Tuning a nanobody against a ribonuclease P protein

The target is the ribonuclease P protein component from Candidatus Curtissbacteria: MLPSKSRLKTSFFRSESKKYKKRVWGKNIVLSFEKGSGQLKAGVVVSKKIAALATRRNRIKRMIYESLRGYQDKLNGDLVIIVKEDLADLKKAEVEKILQPLLKKLI

The starting binder is a 116-residue nanobody: EVKLVESGGGLVQPGGSLRLSCAASGSTEGALLMGWYRQTPGKQRDLVADILGGNVPSYGDSVKGRFTISRDNTKNTVYLQMNSLKPEDTAVYYCYGFNEDDGFYWGQGTQVTVSS

The predicted pose of the binder on its target:
């Protein structure tokens, strides 16, 4: 699981970045990746419209951060993950199965 | 409820320019992501350009270098400057947005036609 200190702050979205950016659109998730030389940092965004309860949003975020464990050595840069659907009722393995093909497009 | 209003479409000759605008209303927080996709009949949606936060643009390969996306956060408005237009740019252009409160939302579309 990515540690909490590796989470992107809101200020990341306002920074001026000159690195190239890649967007990957999936059914359930949008990825935005800025390749860099640093360790993987990731932020997960879950709208209140898809998951009104904070506990559900936090569960979705935890499962996604757990799924990123295998990519810390494969992705270098800043990753934003926007969740399009309520995934809180899925098992961790099902979330990994959704994410893996999308993350591979970033390598 | 967020409403998106697109404008600036029309008929233009190859090599010409158009500027599309998309104004958002009804949002309690500014959009985290705003952008444009286009739809040609019988083809898949083509993601044209979007901007994450205030300053992180992304472009589709077919428009890179010709189109410029920008936003005015004080007006909740996103713009698409389209230069060096080609017949293959003919499509209905749809604005979209996302924020944490309202999720994804879409406009009604504006027609862009590039024809001699």
């Amino acid at each position: 699981m990515l540690p909490s200190k590796s989470r992107l702050k809101t200020s990341f979205f306002r920074s001026e970045s000159k690195k190239y950016k890649k967007r990957v659109w999936g059914k359930n998730i949008v990825l935005s990746f800025e390749k860099g030389s640093g360790q993987l940092k990731a932020g997960v965004v879950v709208s209140k419209k898809i998951a009104a309860l904070a506990t559900r949003r936090n569960r979705i975020k935890r499962m996604i951060y757990e799924s990123l464990r295998g990519y810390q050595d494969k992705l270098n840069g800043d990753l934003v993950i926007i969740v399009k659907e309520d995934l809180a009722d899925l098992k961790k393995a099902e979330v990994e199965k959704i994410l893996q093909p999308l993350l591979k497009k970033l390598i | 409820e967020v409403k998106l209003v697109e404008s600036g479409g029309g008929l233009v000759q190859p090599g010409g320019s158009l500027r599309l605008s998309c104004a958002a209303s009804g949002s309690t927080e500014g959009a985290l992501l705003m952008g444009w996709y286009r739809q040609t009949p019988g083809k898949q949606r083509d993601l044209v350009a979007d901007i994450l936060g205030g300053n992180v643009p992304s472009y589709g390969d077919s428009v890179k270098g010709r189109f410029t996306i920008s936003r005015d956060n004080t007006k909740n408005t996103v713009y698409l400057q389209m230069n060096s237009l080609k017949p293959e740019d003919t499509a209905v252009y749809y604005c979209y947005g996302f924020n944490e409160d309202d999720g994804f939302y879409w406009g009604q579309g504006t027609q862009v036609t590039v024809s001699s």

The site spans a strand surface on the target (K21, R23, W25, V45, V80, I82), a helix bearing F13, and loops bearing E16, K48 and K84. It mixes greasy side chains with positive charges. Numbering runs sequentially along each chain, with no antibody scheme.

All structures and effects here are computed predictions, and none has been confirmed by experiment. Each design is compared with the parent, the best sequence up to that point. Mutations are always in the nanobody.

The first design is G54R in CDR2, where glycine makes a backbone hydrogen bond with the target's F13. It is predicted to weaken binding. No reliable pose emerges, but losing glycine's flexibility may be costly in this version of the loop.

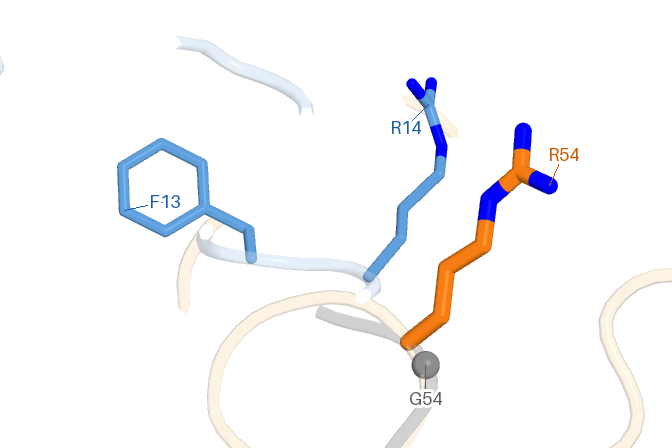
G54R overlaid on the parent's pose near the target's F13 and R14, with the old side chain gray, the new one orange and target residues blue. Each close-up shows one of several predicted models, with close polar atoms joined by dashes; only those that persist from model to model count as bonds in the text.

S58N changes a CDR2 serine that rests against the target's R23. Predicted binding is about the same. Asparagine keeps that contact, suggesting that either small polar residue will do, and the parent keeps serine.

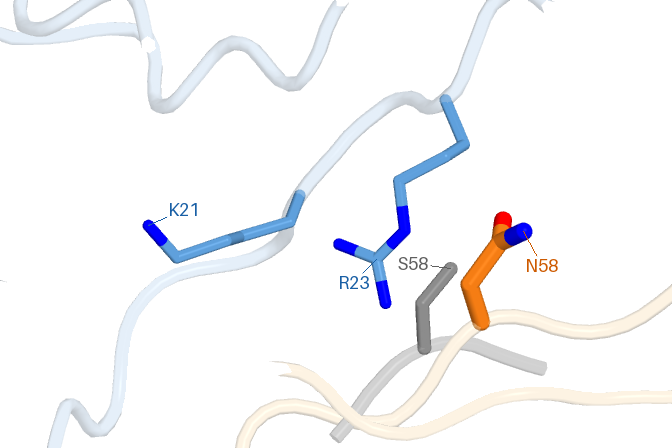
S58N beside the target's K21 and R23.

Next is V56G+F98Y+D101S. In CDR2, V56 touches the target's K21 and hydrogen-bonds to R23 through its own backbone. In CDR3, F98 lies on V45, S47 and I82, and D101 forms a salt bridge with K48. The predicted effect is negative, and the pose is uncertain. Lost packing, an added hydroxyl or the missing charge could each be responsible.

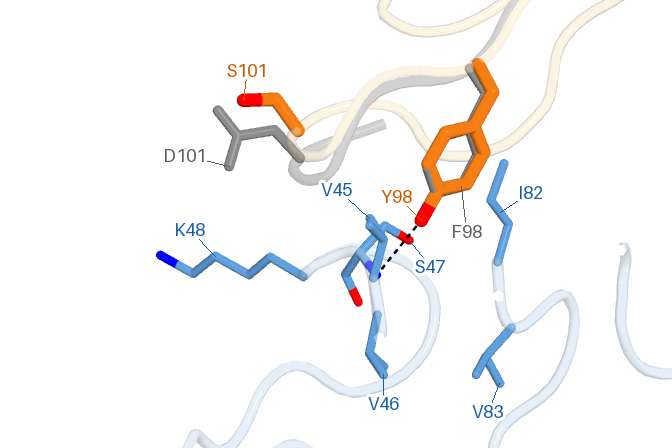
F98Y and D101S near the target's V45, S47, K48 and I82.

N55T replaces a CDR2 asparagine that sits against the target's E16. This is predicted to destabilize the complex. With no dependable pose, the reason is unclear, though threonine's branched side chain may suit the surrounding loop poorly.

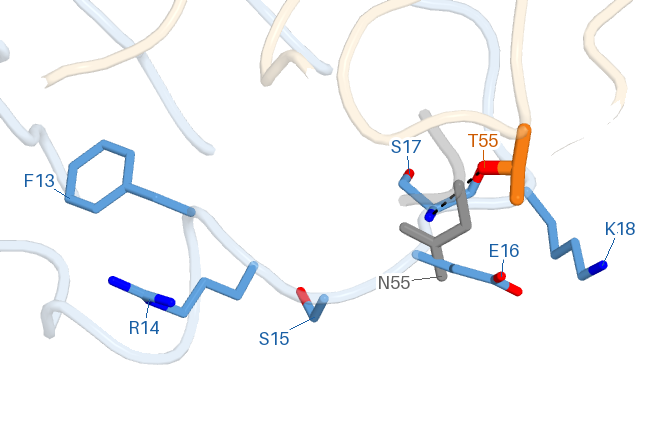
N55T beside the target's S15, E16 and S17.

L32F+N55G+Y96R reaches into all three CDRs, where L32 contacts the target's V45, N55 contacts E16 and Y96 contacts W25. Binding is predicted to weaken. The binder cannot be placed with confidence, and no single mutation can be blamed. One possibility is that arginine at 96 is unwelcome so close to a positively charged surface.

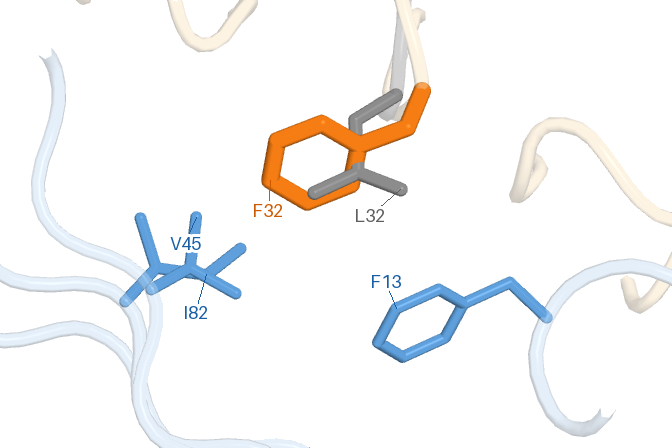
L32F overlaid on the parent's pose near the target's F13, V45 and I82.

D50L+Y96S+D101S alters the aspartates paired with the target's R23 and K48, along with the tyrosine on W25. The predicted effect is strongly negative. There is no trustworthy pose, but stripping away both charge partners and an aromatic ring is a plausible cause.

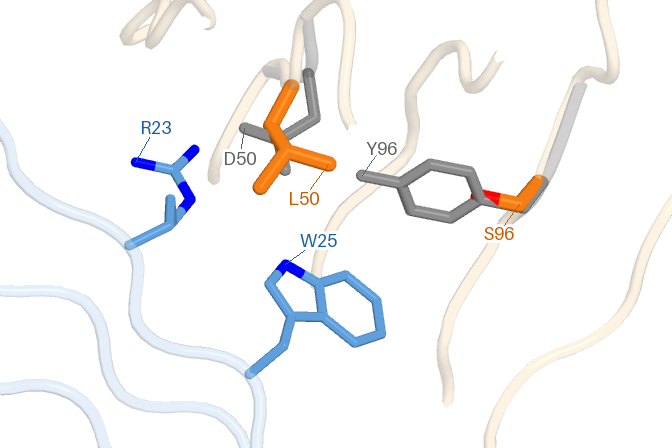
D50L and Y96S overlaid on the parent's pose near the target's R23 and W25.

P57D changes a CDR2 proline that only grazes the target's K21 and R23. It is predicted to destabilize the complex greatly, leaving no clear pose. Such light contact does not explain the drop. Proline restricts the backbone, so it may be holding this version of CDR2 in shape.

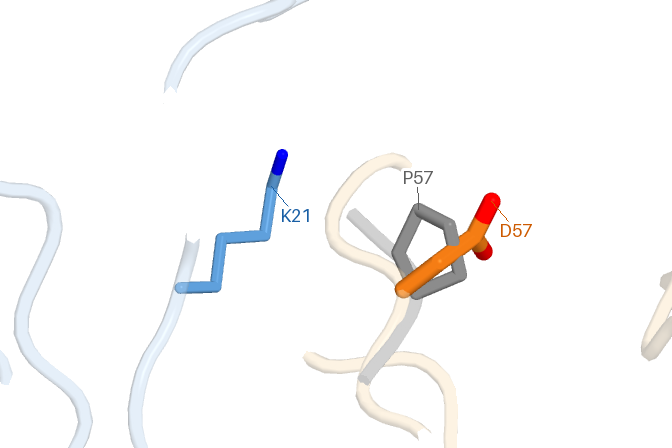
P57D overlaid on the parent's pose near the target's K21.

N55V returns to the asparagine against the target's E16. The mutation is predicted to weaken binding, and its contacts cannot be read reliably. Valine branches as threonine does, so this parent may disfavor that shape at 55.

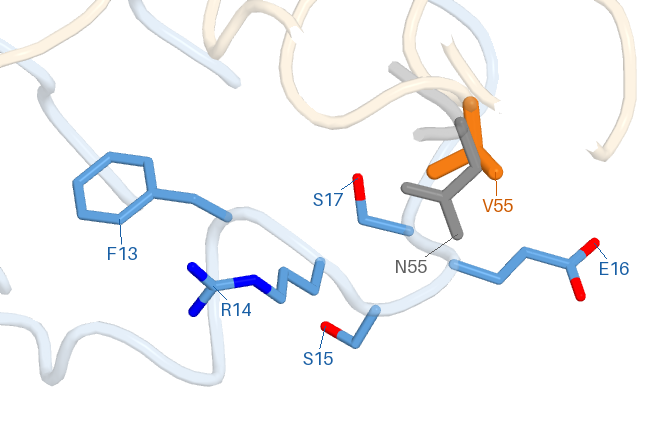
N55V beside the target's S15, E16 and S17.

With D50Q, a neutral amide replaces the CDR2 aspartate that forms a salt bridge with the target's R23. The predicted effect is large and negative. The pose is unresolved, but glutamine is both uncharged and longer, and either difference could spoil the pairing.

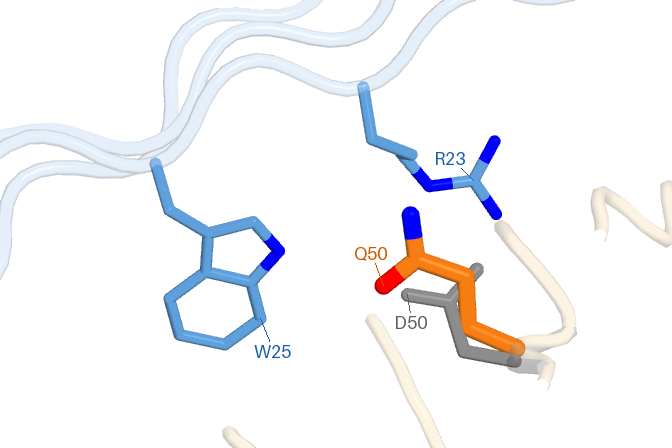
D50Q overlaid on the parent's pose near the target's R23 and W25.

L33A shortens a CDR1 leucine that leans on the target's W25. This is predicted to weaken binding sharply. No firm pose results, though alanine is probably too small to cover the tryptophan ring as leucine does.

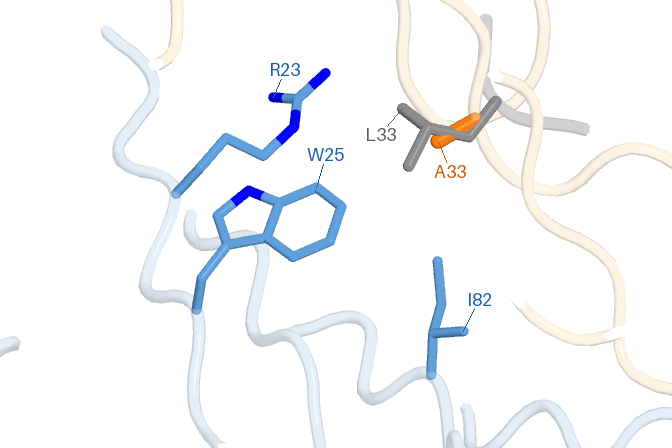
L33A overlaid on the parent's pose near the target's R23, W25 and I82.

In S58E+Y96A+E100D, the old serine touches the target's R23 and the tyrosine touches W25. E100, in CDR3, rests on V45 and shares a backbone hydrogen bond with K48. Together these mutations are predicted to destabilize the complex severely, with no convincing pose. Lost cover for W25 is one candidate reason, but the three effects cannot be separated.

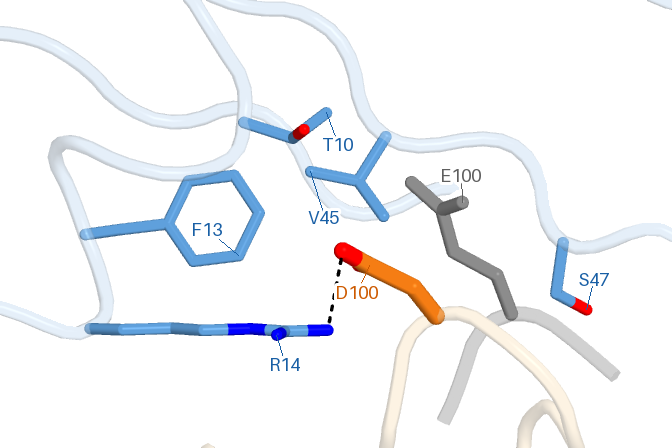
E100D near the target's F13, R14, V45 and S47.

F98L swaps the CDR3 ring lying across the target's V45, S47 and I82 for a leucine. The predicted effect is strongly negative. Although the pose is uncertain, being hydrophobic seems not to be enough here, and the patch may need phenylalanine's broad, flat face.

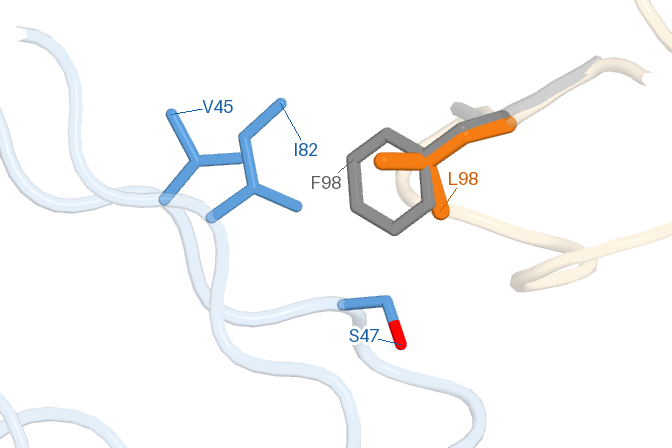
F98L overlaid on the parent's pose near the target's V45, S47 and I82.

D50Y puts an aromatic ring in place of the aspartate paired with the target's R23. Binding is predicted to weaken greatly, and no secure pose is found. Tyrosine can stack against arginine, but here that apparently cannot replace a compact, charged partner.

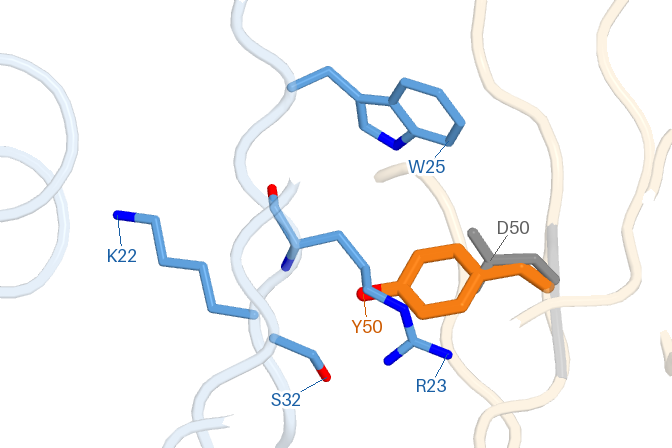
D50Y overlaid on the parent's pose near the target's R23, W25 and S32.

G54R+N55T+V56R rewrites a stretch of CDR2. In the parent, G54 bonds to the backbone of the target's F13, N55 touches E16, and V56 contacts K21 and R23. The combination is predicted to strengthen binding and becomes the new parent.

R56 keeps the K21 contact and the backbone bond to R23. It adds a salt bridge with the target's E34, packing against F12, and hydrogen bonds to the F12 backbone and to both backbone and side chain of S15. T55 still touches E16 and bonds to the S15 backbone, while R54 only brushes F13. Arginine's reach and hydrogen-bond donors at 56 may anchor the loop enough to accommodate two mutations that were unfavorable singly. V56R is never tested alone, however, so the gain belongs to the set.

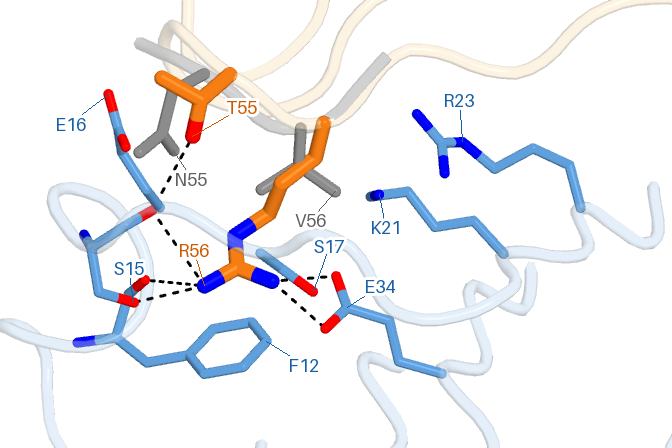
V56R and N55T among the target's F12, S15, E16, K21, R23 and E34.

On this parent, D50E lengthens the acidic partner of the target's R23 by one carbon. It is predicted to destabilize the complex greatly, and the pose becomes unreliable. Since the charge is preserved, the position probably needs aspartate's short reach as well, which fits the glutamine and tyrosine results.

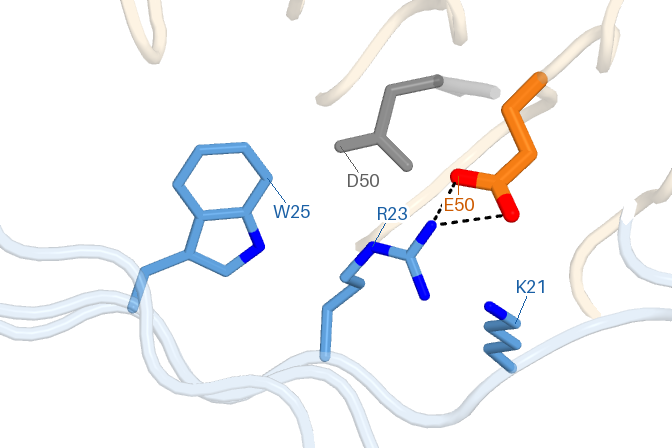
D50E near the target's K21, R23 and W25.

P57D is now tried on the rewritten CDR2, where the proline rests against the target's K21. It is predicted to strengthen binding substantially, and the design becomes the parent.

D57 forms a salt bridge with K21. Its neighbors adjust too: T55 trades its E16 contact for hydrogen bonds with S17, and R56 leaves K21 and gains a bond to the E16 backbone. The same mutation was very unfavorable in the starting loop. Perhaps the new contacts at 55 and 56 make proline's stiffness unnecessary, freeing the position to pair with the lysine.

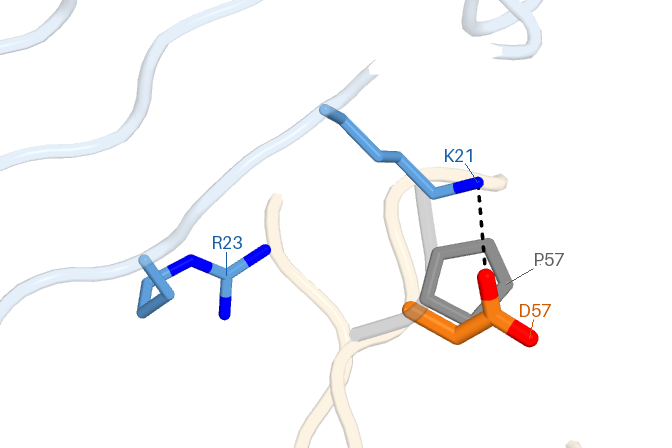
P57D beside the target's K21 and R23.

R54D+T55N+E100Q changes three residues that bond to the target's backbone: R54 at F13, T55 at S15 and S17, and E100 at K48. R54 also touches R14, and E100 touches V45. The predicted effect is strongly negative, with no credible pose. Disturbing the CDR2 network or removing an acid near K48 could contribute, but neither is isolated.

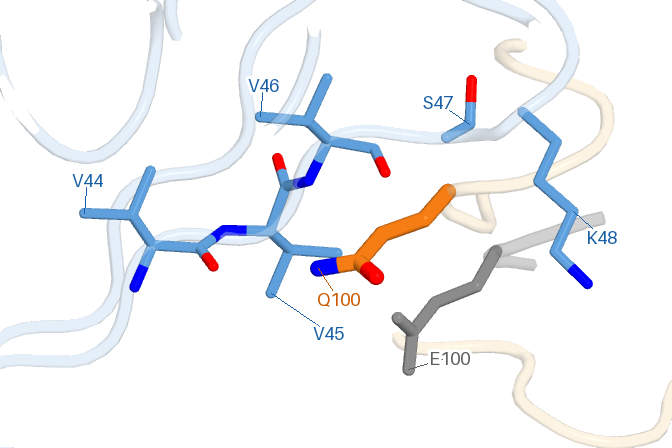
E100Q overlaid on the parent's pose near the target's V45, S47 and K48.

The best design overall is G54R+N55T+V56R+P57D. It is predicted to bind much more strongly than the start, with moderate confidence in the modelled interface: EVKLVESGGGLVQPGGSLRLSCAASGSTEGALLMGWYRQTPGKQRDLVADILGRTRDSYGDSVKGRFTISRDNTKNTVYLQMNSLKPEDTAVYYCYGFNEDDGFYWGQGTQVTVSS

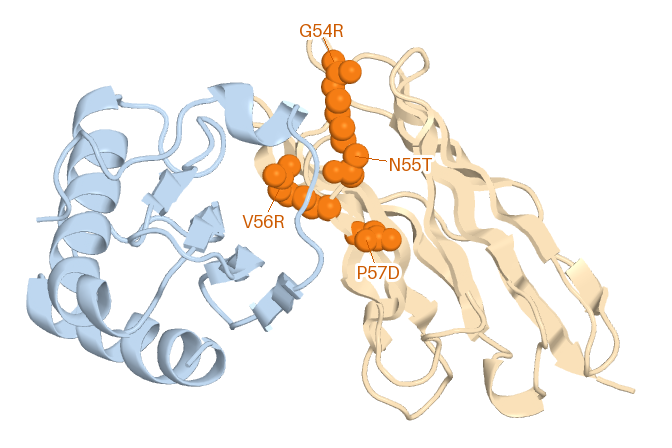
The whole final complex, with the target pale blue, the binder pale orange and the side chains that differ from the start as orange spheres.

For this target, the predictions favor keeping the hydrophobic contacts full-sized: leucine at binder position 33 against the target's W25, and phenylalanine at 98 across V45 and I82. The binder's L47, Y96 and F104 also cover W25, though none is tested alone. The target's positive charges are met by aspartates, at 50 for R23, at 57 for K21 and, on less direct evidence, at 101 for K48. Position 58 accepts serine or asparagine.

In CDR2, the predictions favor R54, T55 and R56 as a unit, with R56 reaching the target's E34 and the backbone around F12 and S15. They argue against shrinking 33 or 98, replacing D50 even with glutamate, and introducing R54, T55 or D57 singly into the starting loop.